# Minibinder edits against HypA

The target is the bacterial hydrogenase maturation factor HypA.

Target sequence: MHELGVVIEVVKTVEKVAVEQQLTKIDTVILQIGELSSMIPRYVEQCYPAAVDGTILEGTNLKIEVLPGNALCKECNKVFNLIQNNSKCPHCGSNDFEIISGREFFIKEIVAY

Starting binder sequence: QNFPKKFINIKKVDNDDDVVKKLNEQLKILLSDDEDGDVLDVSAKRIEDDGDATIVIVKNFKDPDNEEARKKYSDILSRLIRSQ

This is the structural model for those sequences.
């Protein structure tokens, strides 16, 4: 699915790092996913075994860290969390904002031998 | 058999030759500020990939089983590499 294709790209990136760094075994892959991302952590976890089967990441531990979805209020220029505030600036009450974080998906770190 | 663990922060970047140099300068300062001596060495390297590049920061710990130090520097280096 959508998550499966993205995890396949994670495998390709880690394989390049493993070759360049002459890694013998990957132990853990740590991803960071924004809470406003279309990538759902549970679905990433569910498709990970199939995506890594037969690759250097087969049998590895997957960890996912969820990053906050923050916005800049265009009325008062203060930053606030969208989810916690139901998409309304808690400082001035405006709903005119720009999302500045929370749509990320990236590999934070790998642990290897 | 026990092999030394490696801890590698990763970011894909647009092609820019100065990023690795600037990172390594900042990593040198980070090591000098490591009062507890938790990190033995740390360096950034660039991996070329058909018009893109991948930056890696490889770090080596005095005690790889120190979860507190691992988490601290994993987070610090993730923020540093992302700010580039």
């Amino acid at each position: 699915m959508h998550e499966l294709g993205v995890v396949i790209e994670v495998v390709k990136t880690v394989e390049k790092v493993a070759v360049e760094q002459q890694l013998t075994k990957i132990d853990t892959v740590i991803l960071q996913i924004g809470e406003l991302s279309s990538m759902i952590p549970r679905y990433v976890e569910q498709c990970y075994p199939a995506a890594v089967d037969g690759t250097i990441l087969e049998g590895t531990n997957l960890k996912i860290e969820v990053l906050p979805g923050n916005a800049l209020c265009k009325e008062c220029n203060k930053v606030f969390n969208l989810i916690q505030n139901n998409s309304k600036c808690p400082h001035c009450g405006s709903n005119d904002f720009e999302i500045i974080s929370g749509r990320e998906f990236f590999i934070k770190e790998i642990v290897a031998y | 058999q026990n092999f030394p663990k490696k801890f590698i922060n990763i970011k894909k970047v647009d092609n820019d030759d100065d990023v690795v140099k600037k990172l390594n300068e900042q990593l040198k300062i980070l090591l000098s500020d490591d009062e507890d001596g938790d990190v033995l060495d740390v360096s950034a390297k660039r991996i070329e990939d058909d018009g893109d590049a991948t930056i890696v920061i490889v770090k080596n710990f005095k005690d790889p089983d120190n979860e507190e130090a691992r988490k601290k520097y994993s987070d610090i280096l993730s923020r540093l590499i992302r700010s580039q």

All structures and binding outcomes here are computed predictions, and none comes from an assay.

## The binder's first strand and its surroundings

Q: In round 1, is editing the binder with Ile10→Val + Lys59→Gln positive, negative or null for affinity?

A: Negative, by prediction. On the first strand, Val10 still touches target Ile107 and Ile110 but loses the backbone hydrogen bond to target Lys108, and binder Ile8 slips off target Ile110. On the third strand, neutral Gln59 gives up the salt bridge to target Glu109. Either edit could be responsible.

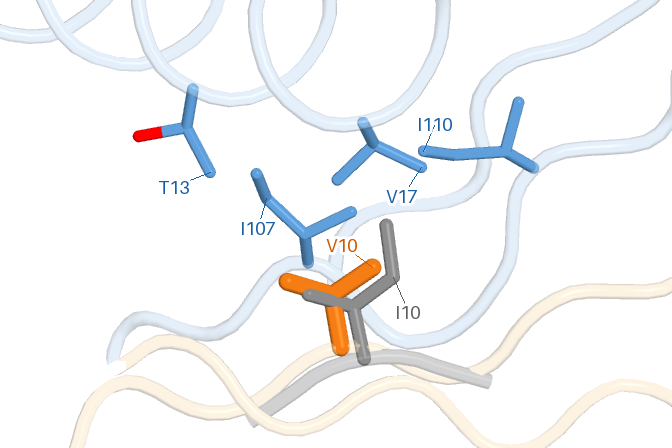
Ile10→Val near target Ile107 and Ile110, with the old side chain gray, the new one orange and target residues blue. These views use one predicted model apiece and draw its polar contacts as dashes; the description keeps to bonds found in a majority of the models.

Q: In round 2, does Phe3→Leu + Ile10→His + Lys59→Arg make the starting binder stick better?

A: No, predicted binding is far worse. Arg59 keeps the salt bridge, but Leu3 only grazes target Tyr113. Polar His10 leaves the target's isoleucine side chains for Thr13, and its backbone bond moves from target Lys108 to Ile107, suggesting distorted strand pairing.

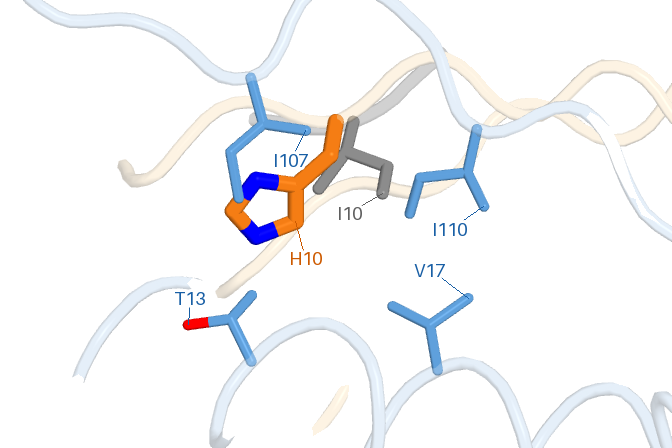
Ile10→His near target Thr13, Ile107 and Ile110.

Q: In round 3, does Phe7→Tyr + Asp49→Glu + Arg82→Lys hurt binding?

A: Yes, modelled binding suffers. Tyr7 keeps target Val111 and adds Glu109, but the longer Glu49, on the second strand, loses the salt bridge to target Lys16. On the second helix, Lys82 abandons target Phe106 and the Ile107 backbone. These losses probably outweigh the gain.

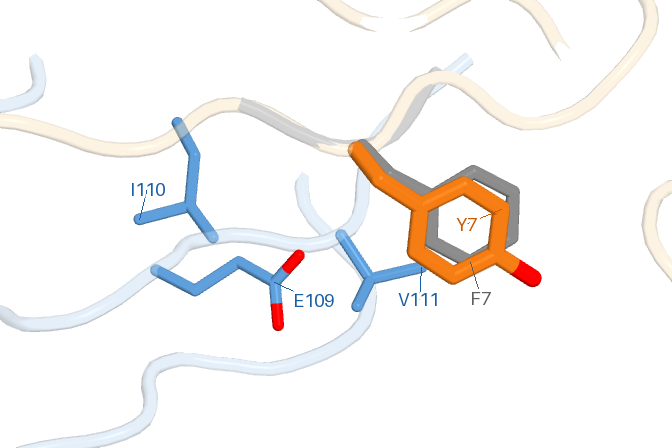
Phe7→Tyr near target Glu109 and Val111.

Q: How does round 4, Ile10→Leu + Ala53→Val + Arg82→Glu, rate for affinity?

A: Negative, in the prediction. Leu10 adds target Val17, yet the backbone bond to target Lys108 and binder Ile8's contact with target Ile110 disappear again. Glu82 loses arginine's contacts, while position 53 has no lasting contact either way. Isoleucine's shape may suit the strand better than leucine's.

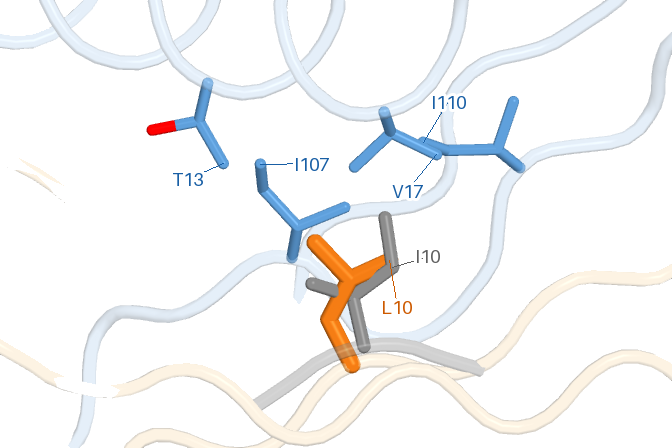
Ile10→Leu near target Val17, Ile107 and Ile110.

Q: In round 5, does Phe3→Leu + Phe7→Asn + Ile8→Trp + Arg82→Ile improve binding?

A: No, it is predicted to be far worse, and the binder cannot be placed reliably. Ile8 had nestled among target Val17, Leu23 and Ile110, where tryptophan may be too bulky. The other edits also replace contacting residues, so the cause is unresolved.

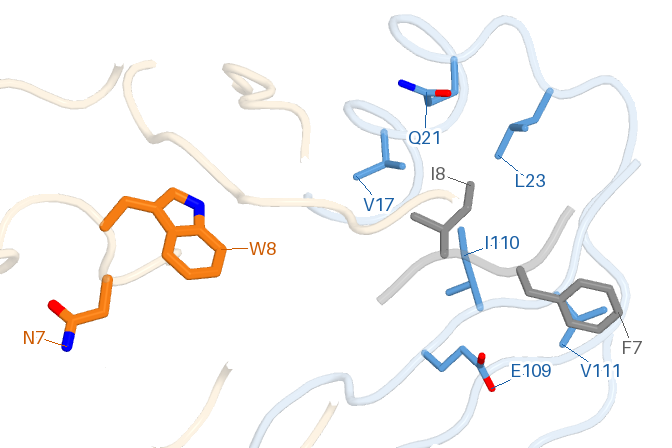
Ile8→Trp + Phe7→Asn laid onto the earlier design's pose, near target Val17, Leu23, Ile110 and Val111.

Q: In round 6, is Pro4→Leu + Phe7→Leu + Lys45→Arg harmful?

A: Yes, severely so in the prediction, again with no trustworthy placement. Pro4 only brushed the target, whereas Phe7 covered target Val111 and Lys45 paired with target Glu20. Arginine keeps the charge, making the lost aromatic ring a plausible suspect.

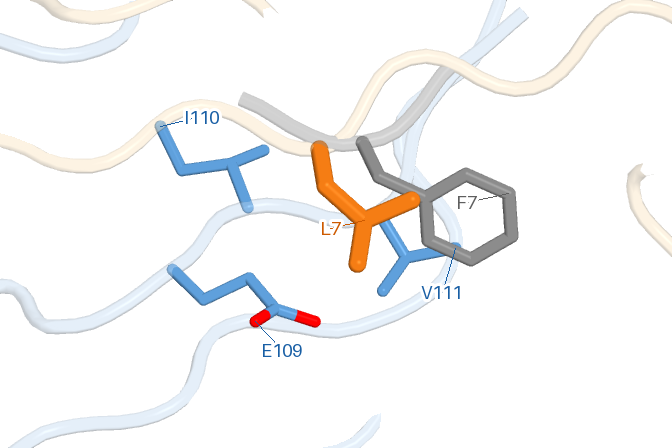
Phe7→Leu near target Glu109 and Val111.

## Polar contacts around the paired strands

Q: In round 7, is Asn9→Ala + Lys59→Tyr positive, negative or null?

A: Positive, by prediction, and this becomes the best design so far. Ala9 gives up asparagine's hydrogen bond to the target Lys108 backbone, while Tyr59 replaces the salt bridge to target Glu109 with a hydrogen bond. Binder Ile10's backbone bond and binder Lys71's bridge to target Glu65 also go, so the contacts do not explain the gain.

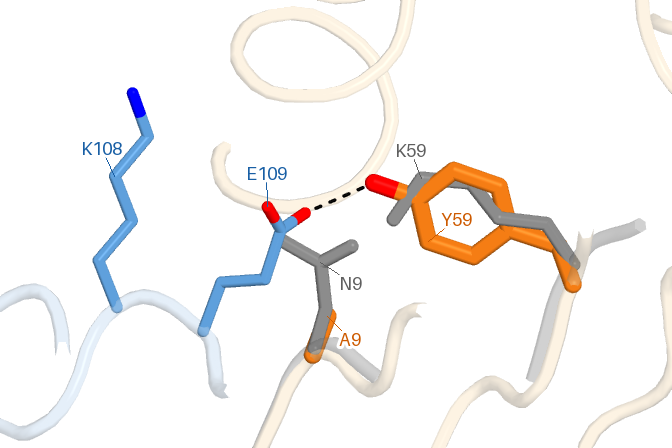
Asn9→Ala + Lys59→Tyr near target Lys108 and Glu109.

Q: In round 8, does adding Lys12→Ile + Asp75→Leu strengthen binding?

A: No, predicted binding stays roughly where it was, and the edits are dropped. Ile12 cannot hydrogen-bond to target Thr13 as lysine did. On the second helix, Leu75 loses a salt bridge to target Lys108 but also removes a like charge near target Glu65, effects that may cancel.

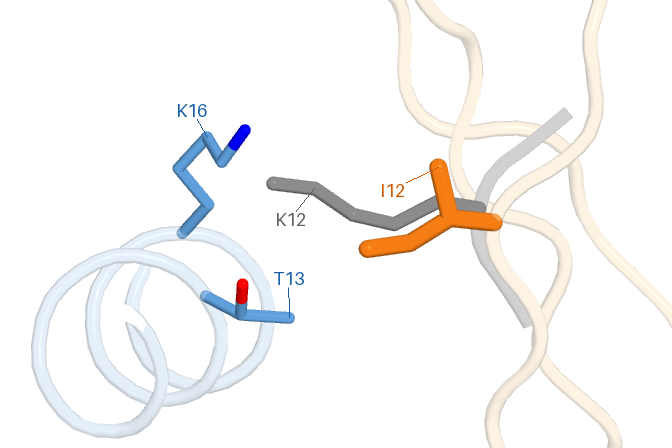
Lys12→Ile near target Thr13 and Lys16.

Q: In round 9, does Lys6→Ile + Ala9→Trp + Tyr59→Asn + Arg82→Val hurt?

A: Yes, predicted binding falls sharply and the binder's position becomes uncertain. The edits remove side chains that met target Gln21 (Lys6), Glu109 (Tyr59) and Phe106 (Arg82). Trp9 may also crowd the strand pairing.

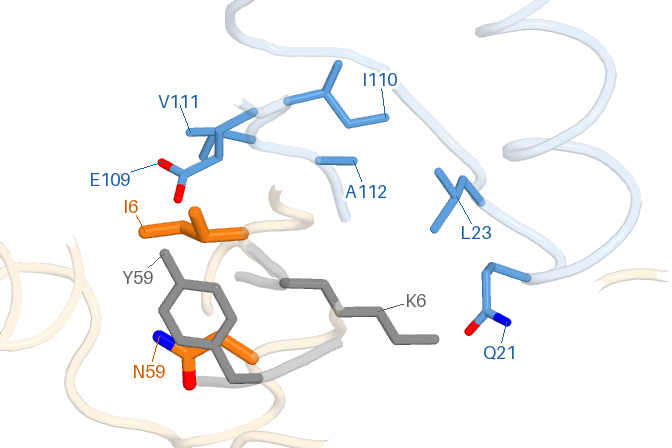
Lys6→Ile + Tyr59→Asn laid onto the earlier design's pose, near target Gln21, Glu109 and Ala112.

Q: How does round 10, Lys12→Ser + Asp49→Glu + Asp75→Thr, rate?

A: Negative, as modelled. The edited residues lose their links to target Thr13, Lys16 and Lys108, respectively. Since round 8 tolerates other replacements at 12 and 75, suspicion falls on Glu49, whose extra length may misplace its charge.

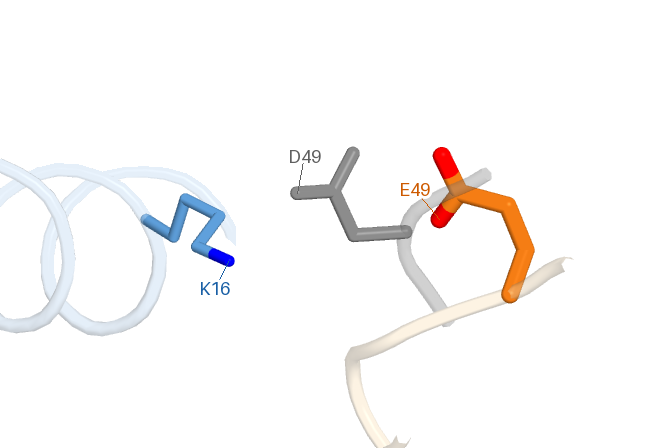
Asp49→Glu near target Lys16.

## Nonpolar surfaces on the target's helix and last strand

Q: In round 11, does Phe3→Ala + Lys6→Trp + Ile47→Ala help the binder stick?

A: No, computed binding is worse. Trp6 keeps the backbone bond to target Ala112 but loses the bond to target Gln21. Ala3 leaves target Tyr113, and Ala47, on the second strand, no longer reaches target Val17. Reduced nonpolar contact is a likely cost.

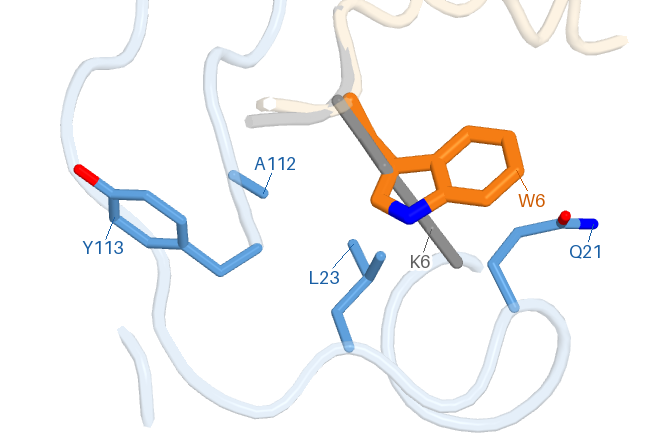
Lys6→Trp near target Gln21, Leu23 and Ala112.

Q: In round 12, does binding suffer with Phe7→Leu + Leu40→Glu?

A: Yes, heavily, according to the prediction. Leu7 touches target Glu109 but loses Val111, while binder Ile10 leaves target Ile110 and Tyr59 loses its hydrogen bond. This echoes round 6, though Glu40, in a loop without steady target contact, could instead disturb the binder's fold.

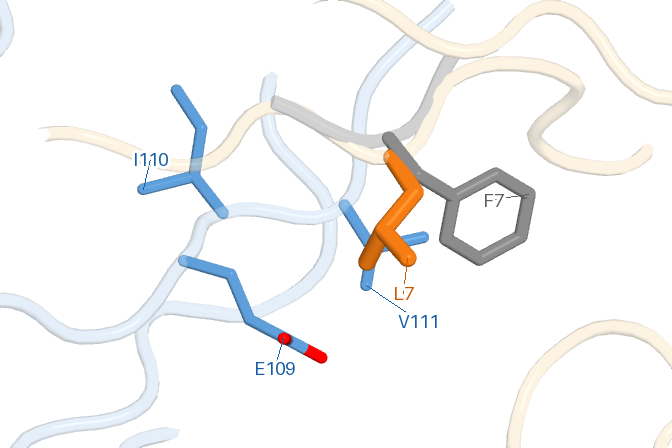
Phe7→Leu near target Glu109, Ile110 and Val111.

Q: In round 13, is Ile47→Ser + Asp75→Gln positive, negative or null?

A: Strongly negative, by prediction. Ser47 hydrogen-bonds to target Glu20 but leaves Val17, and binder Ile8 loses target Ile110. Gln75 drops the bridge to target Lys108, a loss tolerated in round 8. Together with round 11, this suggests position 47 needs hydrophobic bulk.

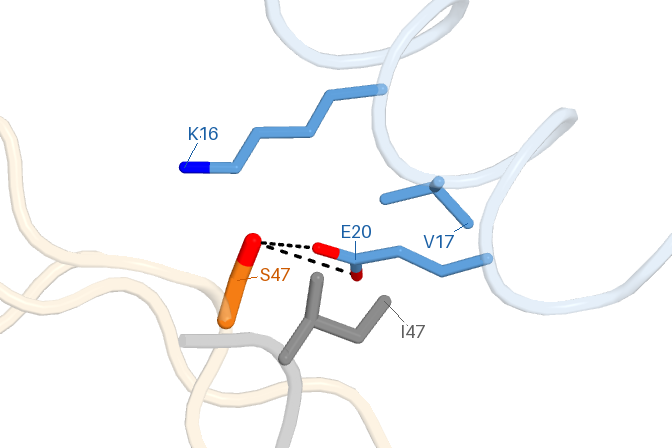
Ile47→Ser near target Val17 and Glu20.

## The binder's loops, third strand and second helix

Q: In round 14, does Phe3→Pro + Pro4→Leu + Lys6→Leu + Phe61→Met improve binding?

A: Yes, modelled binding improves, making this the best design so far. Pro3 and Leu4 only skim the target's end, and Met61 has no lasting contact. Leu6 keeps the backbone bond to target Ala112 but loses the bond to Gln21. Binder Tyr59 now rests against target Glu109 and Arg82 bonds to target Gln32, but the edited residues' own contacts do not explain the gain.

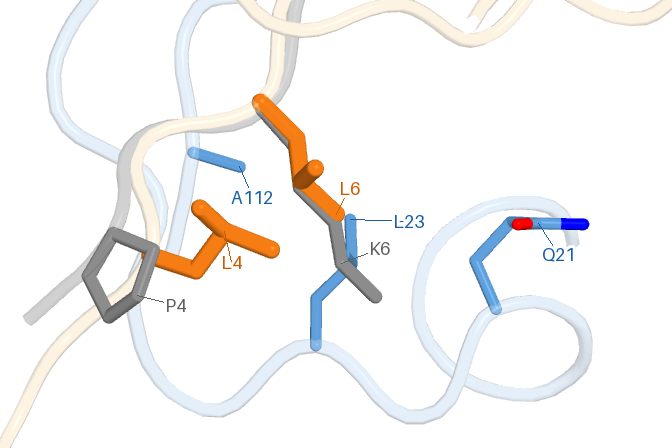
Lys6→Leu + Pro4→Leu near target Gln21, Leu23 and Ala112.

Q: In round 15, does Leu4→Pro + Val56→Ile + Asn60→Gln hurt?

A: No, it is predicted to help, and becomes the best design so far. Ile56 keeps target Val17 and extends to Gln21, while binder Ser74 gains a hydrogen bond to target Lys108. Round 14's added contacts fade. Positions 4 and 60 contribute little direct contact, so isoleucine's extra reach is a plausible but untested cause.

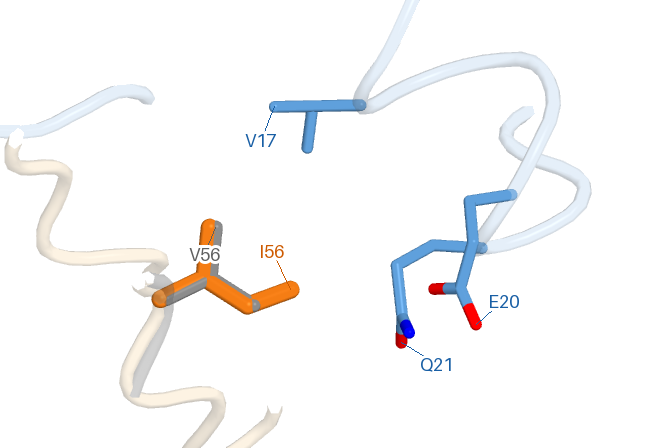
Val56→Ile near target Val17 and Gln21.

Q: How does round 16, Tyr59→Phe + Ser74→Ala, rate for affinity?

A: Negative, in the prediction. Each edit removes a hydroxyl: Phe59 cannot hydrogen-bond to target Glu109, and Ala74 loses the bonds to target Lys108 and Glu109. Binder Lys71 also loses its bridge to target Glu65. The charged patch appears to favor polar partners, though the edits' shares are unknown.

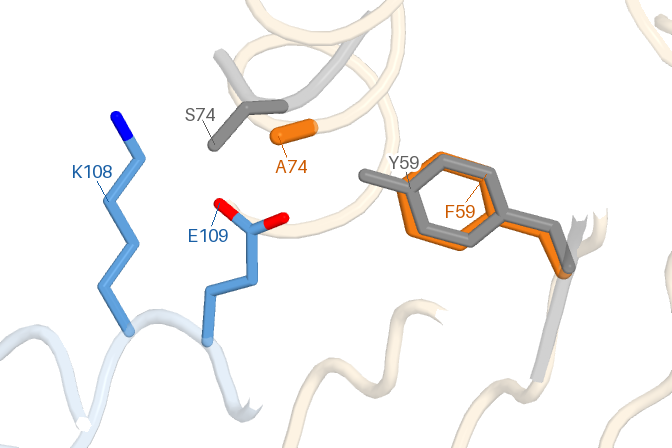
Ser74→Ala + Tyr59→Phe near target Lys108 and Glu109.

## What HypA wants from a binder

The best design overall comes from round 15. It carries Phe3→Pro + Lys6→Leu + Asn9→Ala + Val56→Ile + Lys59→Tyr + Asn60→Gln + Phe61→Met, and is predicted to bind far better than the start, with a confidently modelled interface.

Final binder sequence: QNPPKLFIAIKKVDNDDDVVKKLNEQLKILLSDDEDGDVLDVSAKRIEDDGDATIIIVYQMKDPDNEEARKKYSDILSRLIRSQ

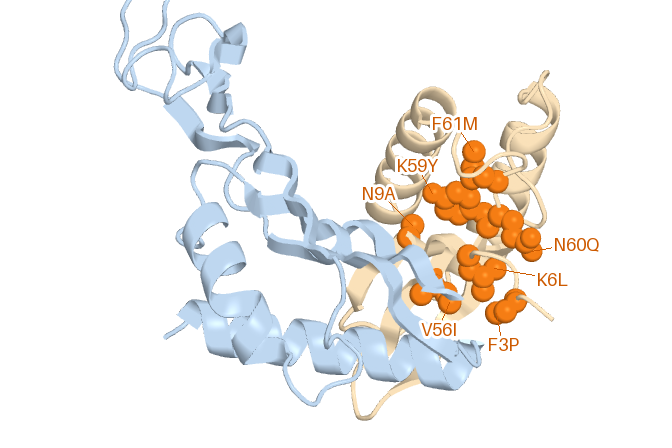
The final complex, with the target pale blue, the binder pale orange and side chains that differ from the start as orange spheres.

The predictions favor a binder strand paired with the target's last strand, through backbone bonds from binder positions 6, 8 and 10 to target Ala112, Ile110 and Lys108. They favor branched hydrophobic side chains at binder 8, 10, 47 and 56, together covering target Val17, Leu23, Ile107 and Ile110, and phenylalanine at 7 against target Val111.

Around that core, they favor hydroxyls at binder 59 and 74 for the target's Lys108–Glu109 patch, Asp49 opposite target Lys16, Lys45 opposite target Glu20, and Arg82 against target Phe106. Binder positions 12 and 75 look more forgiving.

The predictions disfavor designs that shrink binder Ile47, replace Phe7, Ile10 or Arg82, lengthen Asp49, put tryptophan in the pairing strand, or remove both hydroxyls. Because every round combines edits, each of these preferences remains an inference.